The starting design is a nanobody that sits on a bacterial polymerase beta nucleotidyltransferase domain-containing protein, touching it with all three CDRs and part of the framework. Structures and changes in binding alike are predicted here, not measured.

Target: MKADEVISRVADLCREHGAKKVILYGSRAKGTAGERSDIDIAVSGGADFDELLEKVEELPTLYSVDLLNMDTCRNDLLMEDIKQYGREI

Starting binder: EVQLVESGGGVVQPGGSLRLSCAASGFTISKHKMYWYRQAAGIERELIASITPLGDTVYVDSVKGRFTISRDNSENTMYLQMNSLRAEDTGLYYCATRLHYYDRGRLVWGQGTLVTVSS

Predicted starting complex, target first:
Amino acid sequence: MKADEVISRVADLCREHGAKKVILYGSRAKGTAGERSDIDIAVSGGADFDELLEKVEELPTLYSVDLLNMDTCRNDLLMEDIKQYGREI
Amino acid sequence: EVQLVESGGGVVQPGGSLRLSCAASGFTISKHKMYWYRQAAGIERELIASITPLGDTVYVDSVKGRFTISRDNSENTMYLQMNSLRAEDTGLYYCATRLHYYDRGRLVWGQGTLVTVSS
């Protein structure tokens, strides 16, 4: 499963679990990612985050998915990076 | 404290076998996707195998059919059975998982165990 397919599957899972926004961020959003770079995805809007994490962990992939809950994030620098470079998906 | 400890590395002839172990402490692996990475000298770490909580496995082509990842949740341990070893399998082998702390997940790594395949 290629990176684009994993991103699409994670986005679908996020929406199925109540996410109102799904944002790709990090190196893949900035265009600096290598082929095997982590997949960084942020969600907001009241997703069932614990169940979402469980479902994402069941995807049989060779990509590490870093899922961020924007509703609870307290890292101002990370939130600014998402605002500036994030791509809603 | 959360810790992953790899063991089972060593020196082996081409065509030989080794079984690596990854013992986890400070958390239970039962709900976590677990990874094996390897690193040859001068190269970035490469993800070579993963196993989901339900036991589904994925491998890179270069190890498929030769390596088997498995988990034993009751022993809180993951394994990598390496068969038909080749010189190019030489490297430092790490286990890893992603744990979620507050606002995001972080990869946790072991210290690595060295595998040398030489004649």

Numbering is sequential along each chain. In the binder's CDR1, K33 hydrogen-bonds to target E57, L59 and T61. CDR2, including S50 through V58, covers target E57 and E58 at a helix end and the following P60–L62 loop. CDR3, including R98 through L107, lies by the target strand carrying D66. Each variant is compared with the reference, the best design so far.

## Variant 1

Problem: What do S50→D and V58→I in CDR2 do alongside R104→K in CDR3?

Solution: Predicted binding is reduced. D50 lacks serine's hydrogen bond to the target T61 backbone, I58 loses contact with T61, and K104 touches target D66 and L78 without arginine's salt bridge to D66. No single change can be blamed.

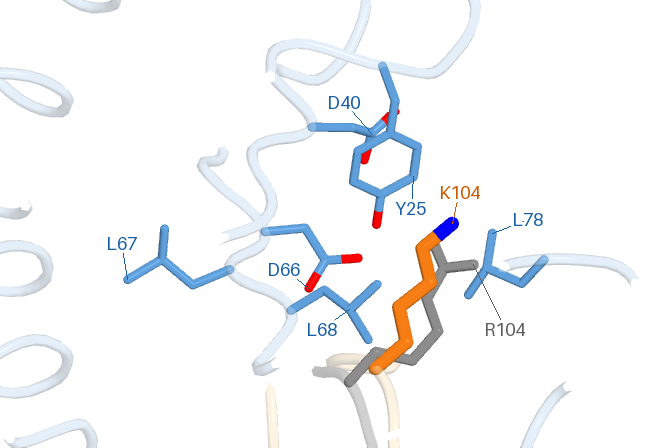
R104→K near target D66 and L78, with the old side chain gray, the new one orange and target residues blue. Here and below, any dashes link polar atoms that lie close in one sampled model; some don't hold up in repeat predictions, and the text doesn't count them.

## Variant 2

Problem: How does T52→L in CDR2 fare alone?

Solution: Predicted affinity falls sharply. T52 hydrogen-bonds to target E58 and rests against P60, whereas the leucine variant cannot be placed reliably. Leucine has no hydroxyl and more bulk, so this site probably prefers something small and polar.

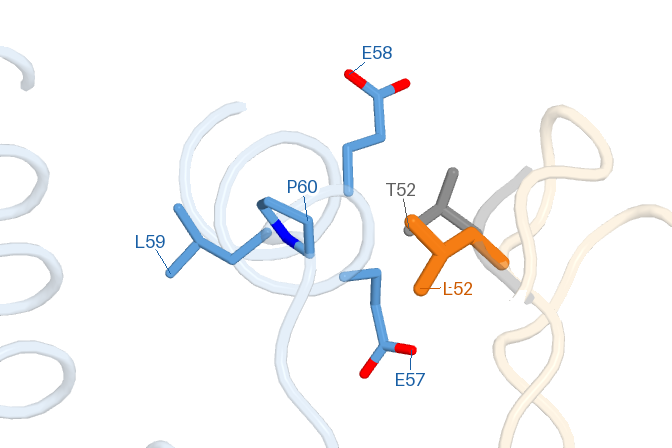
T52→L beside target E58 and P60.

## Variant 3

Problem: What follows from K33→Y in CDR1 with Y102→V in CDR3?

Solution: The predicted loss is large, and the binding arrangement becomes uncertain. Binder Y102 has no lasting target contact to lose, so suspicion falls on position 33, where a rigid ring may not fit lysine's place beside target L59 and T61.

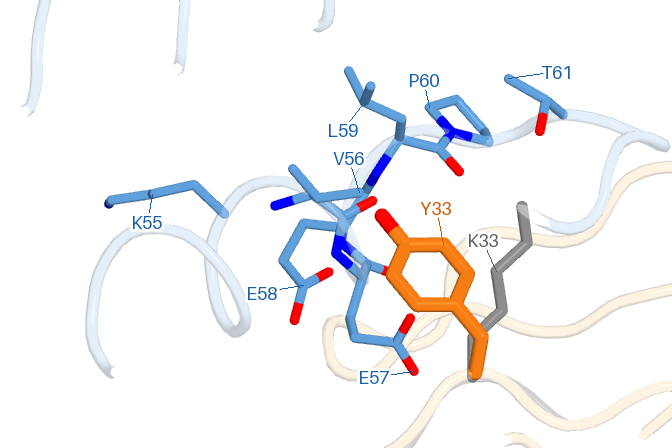
K33→Y laid onto the reference pose, near target E57, L59 and T61.

## Variant 4

Problem: How do T52→L and V58→I in CDR2 combine with G105→P in CDR3?

Solution: They are predicted to be severely damaging, and no dependable complex emerges. Proline lacks the backbone NH that G105 may use to bond with target D66, but T52→L already causes a large loss alone.

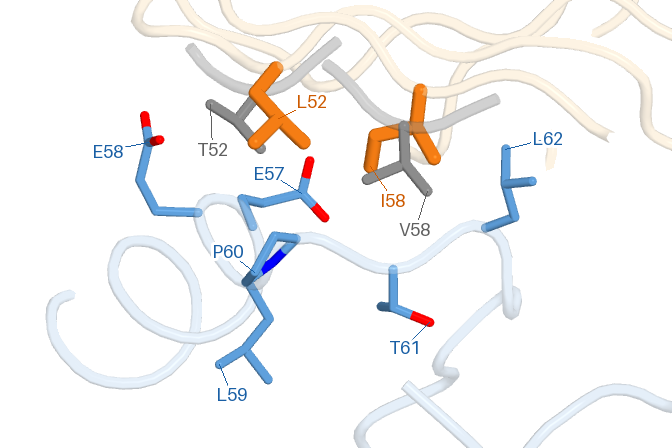
V58→I and T52→L near target E58, P60 and L62.

## Variant 5

Problem: What happens with Y35→V in CDR1 plus T52→V and P53→K in CDR2?

Solution: Predicted affinity falls. K53 trades proline's packing on target E57 and E58 for a salt bridge to E54. Meanwhile V35 no longer reaches target S64, V52 loses the hydrogen bond to target E58, and binder K33 loses hydrogen bonds too. The new charge pair apparently cannot compensate.

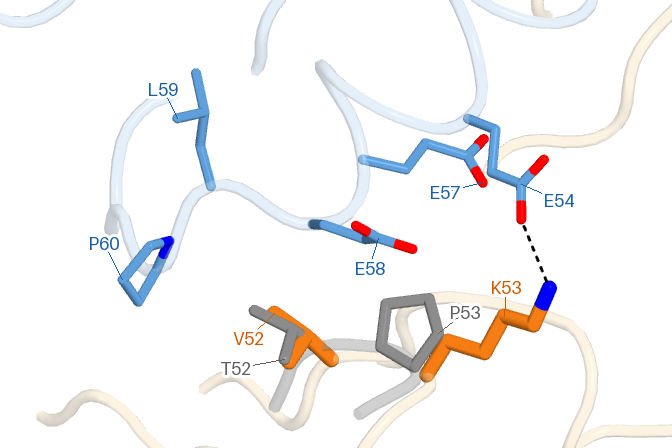
T52→V and P53→K near target E54, E57 and E58.

## Variant 6

Problem: How does CDR3 take the aromatic pair D103→F and L107→F?

Solution: The result is a predicted loss. F103 gives up aspartate's contact with target C73, and F107 only grazes target S64. Binder K33 and R98 also lose hydrogen bonds to target T61 and V65, respectively, suggesting that the rings disturb the wider fit.

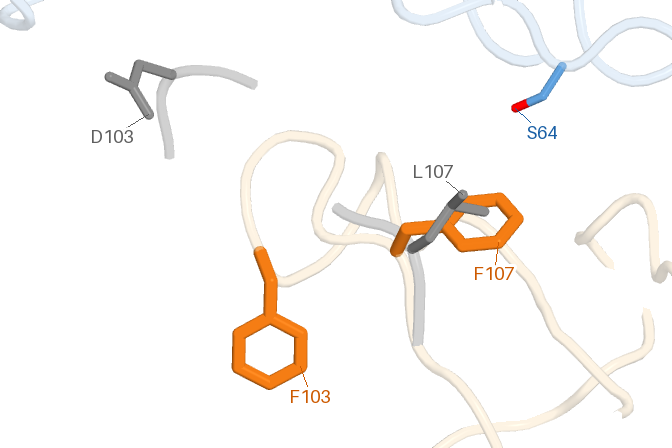
D103→F and L107→F with target S64, the reference binder laid onto the new pose.

## Variant 7

Problem: What does L107→M in CDR3 do alone?

Solution: Predicted binding is improved, and M107 joins the reference. Like leucine, methionine merely brushes target S64, so its own contacts do not explain the gain. Binder H100 acquires a hydrogen bond to the target L67 backbone, perhaps because the loop settles differently.

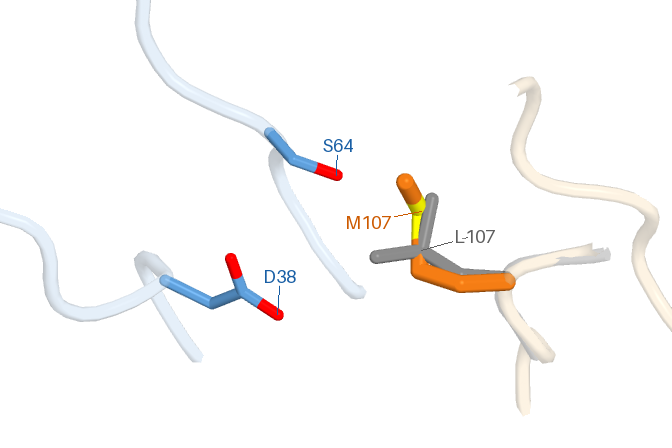
L107→M near target D38 and S64.

## Variant 8

Problem: What comes of Y35→H in CDR1 with D103→Y in CDR3?

Solution: Predicted binding is greatly reduced, leaving no trustworthy placement. In the reference, Y35 touches target S64 and D103 touches target C73. A shorter ring at the first site or added bulk at the second could be responsible.

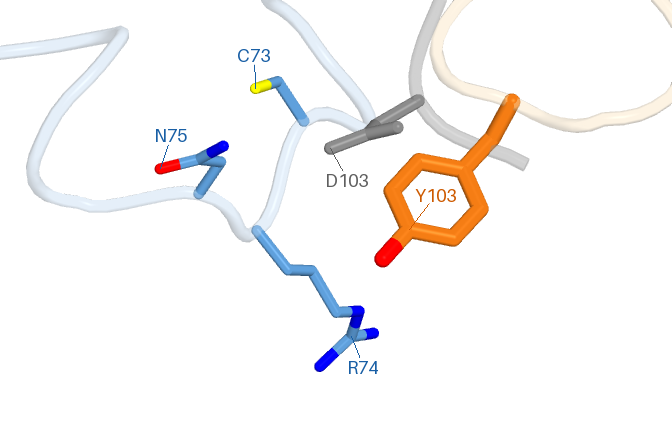
D103→Y beside target C73, R74 and N75.

## Variant 9

Problem: What is the effect of R104→H in CDR3?

Solution: Predicted binding is essentially unchanged, and the reference keeps R104. Arginine forms a salt bridge with target D66 and touches L78, while histidine makes no persistent contact. That salt bridge therefore seems dispensable, possibly because binder R98 already pairs with the same aspartate.

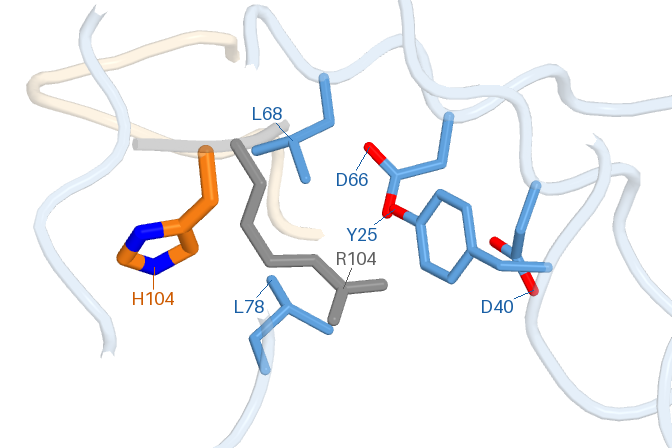
R104→H near target D66, L68 and L78.

## Variant 10

Problem: How do K33→M, L54→K and D103→S, one in each CDR, fare together?

Solution: Predicted affinity rises, and all three are carried forward. S103 keeps the contact with target C73, adds T72 and forms a backbone-to-backbone hydrogen bond with N69. M33 retains the backbone bond to target E57, replacing lysine's other hydrogen bonds with packing against E57 and T61.

K54 meets target E58 as leucine does, but its positive charge may suit this acidic helix. Binder D56 moves out of its like-charge encounter with target E58 and touches P60, while binder R104 loses its salt bridge. The credit cannot be divided among the changes.

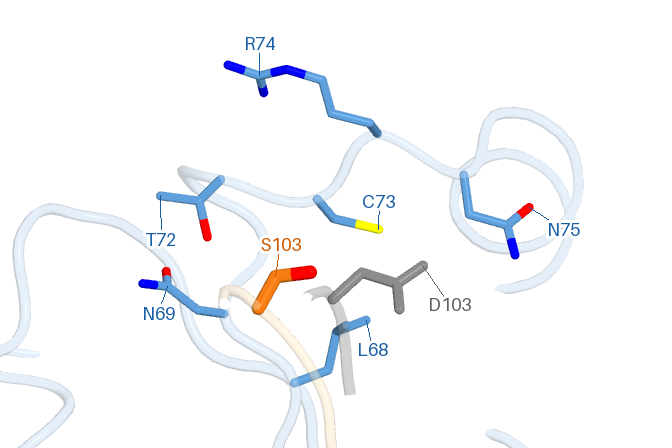
D103→S beside target N69, T72 and C73.

## Variant 11

Problem: What do R98→Y and S103→G do in CDR3?

Solution: They bring a large predicted loss, with no reliable docking. R98 forms salt bridges with target D38 and D66 and hydrogen-bonds to S64 and the V65 backbone, a network that neutral tyrosine is unlikely to reproduce. Glycine may also loosen the binder's loop.

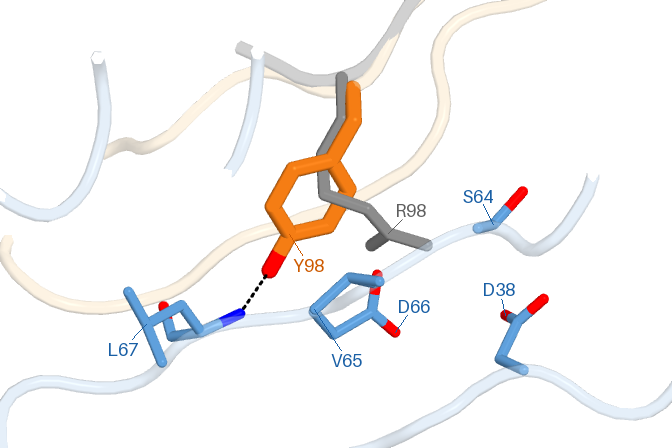
R98→Y among target D38, S64, V65 and D66.

## Variant 12

Problem: How about S50→Y in CDR2 with G105→K in CDR3?

Solution: Predicted affinity drops steeply, and the binder's position is unresolved. S50 hydrogen-bonds to the target T61 backbone, and G105 bonds through its own backbone to target D66. Such close approaches may leave little room for large side chains.

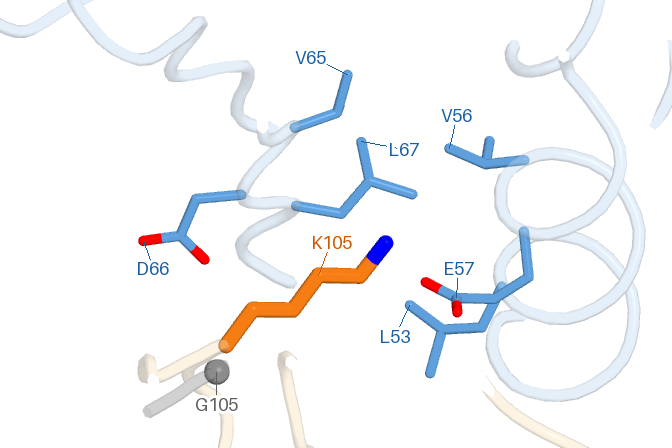
G105→K laid onto the reference pose, near target V65, D66 and L67.

## Variant 13

Problem: What results from D56→F in CDR2 with R98→N and R104→M in CDR3?

Solution: The combination is predicted to be highly damaging and yields no convincing complex. In the reference, D56 and R104 simply touch target P60 and L68, respectively. The likelier cause is N98, too short and uncharged to stand in for arginine, although it is not tested alone.

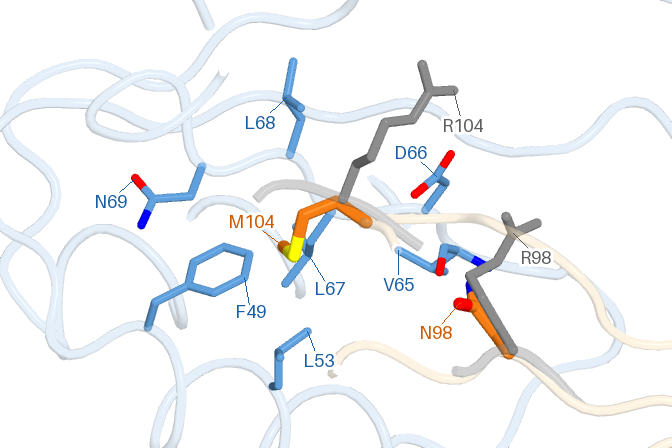
R98→N and R104→M laid onto the reference pose, near target V65, D66 and L68.

## Variant 14

Problem: How does M33→T in CDR1 fare with R98→K in CDR3?

Solution: Predicted binding is much reduced, with no settled orientation. Lysine keeps the charge but lacks arginine's branched, hydrogen-bonding tip, so charge alone may not satisfy target D38 and D66. Losing methionine's packing on target E57 and T61 could also contribute.

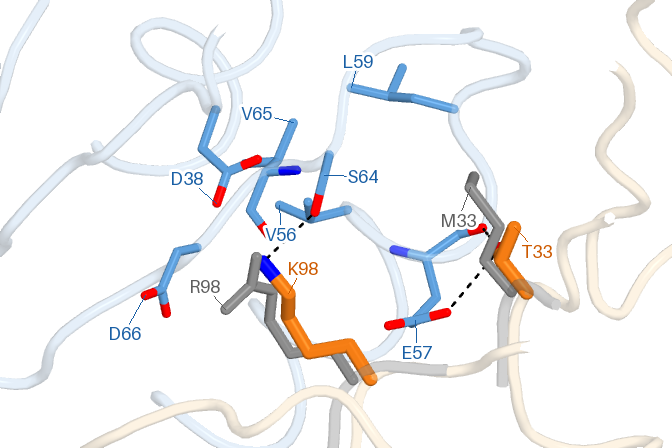
R98→K and M33→T near target D38, E57 and D66.

## Variant 15

Problem: What happens with D56→I in CDR2 and R104→Q in CDR3?

Solution: The pair gives a predicted gain and enters the reference. I56 keeps the contact with target P60, plausibly suiting its nonpolar ring better than aspartate does. Q104 touches target L78 as well as L68, and binder K31 gains a salt bridge to target E54. Either change could be responsible.

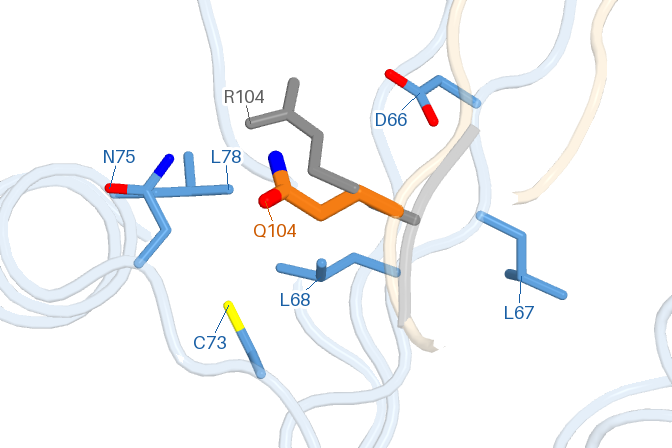
R104→Q beside target L68 and L78.

## Variant 16

Problem: What do V58→T in CDR2 and H100→L and S103→Q in CDR3 do together?

Solution: Predicted affinity falls a long way, and the complex cannot be modelled with confidence. Threonine adds polarity where V58 lies against target P60–L62. Leucine cannot make a side-chain hydrogen bond to the target L67 backbone as H100 does, and glutamine may crowd target N69. Any of these could matter.

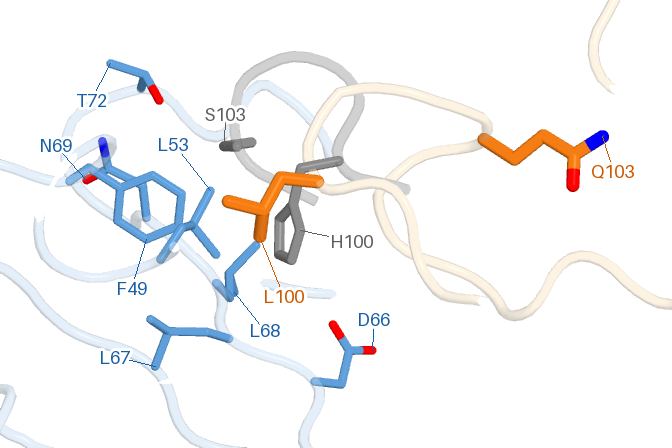
S103→Q and H100→L laid onto the reference pose, near target F49, L53, L67 and N69.

## What the predictions favor

The best design is variant 15, carrying K33→M, L54→K, D56→I, D103→S, R104→Q and L107→M. Its predicted binding is greatly improved over the start, and its interface is modelled with confidence.

Final binder: EVQLVESGGGVVQPGGSLRLSCAASGFTISKHMMYWYRQAAGIERELIASITPKGITVYVDSVKGRFTISRDNSENTMYLQMNSLRAEDTGLYYCATRLHYYSQGRMVWGQGTLVTVSS

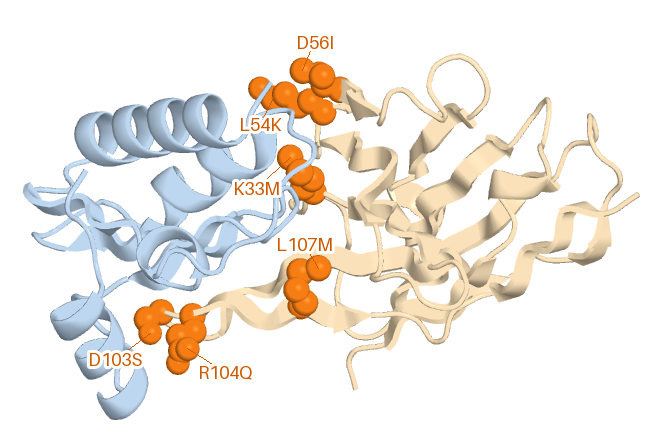
The final complex, with the target pale blue, the binder pale orange and side chains that differ from the start as orange spheres.

Along the target's strand, the predictions favor arginine at binder position 98, linking target D38 and D66. Every variant replacing it fares much worse, though each carries other changes. Nearby, binder H100 packs against target F49 and L53 and bonds to L67, while the small binder residues S103 and G105 bring their backbones to target N69 and D66. Position 104 needs no positive charge, and methionine is preferred to leucine at 107.

At the target's acidic helix and adjoining loop, the favored binder has small hydroxyl side chains at 50 and 52, lysines at 31 and 54, and packing from M33, Y35, P53, I56 and V58. Its framework residues L47 and V60 cover target L62.

The clearest change to avoid is leucine at binder position 52. Combined changes also argue against bulk at 50, 103 and 105, an aromatic ring at 33, and giving up Y35.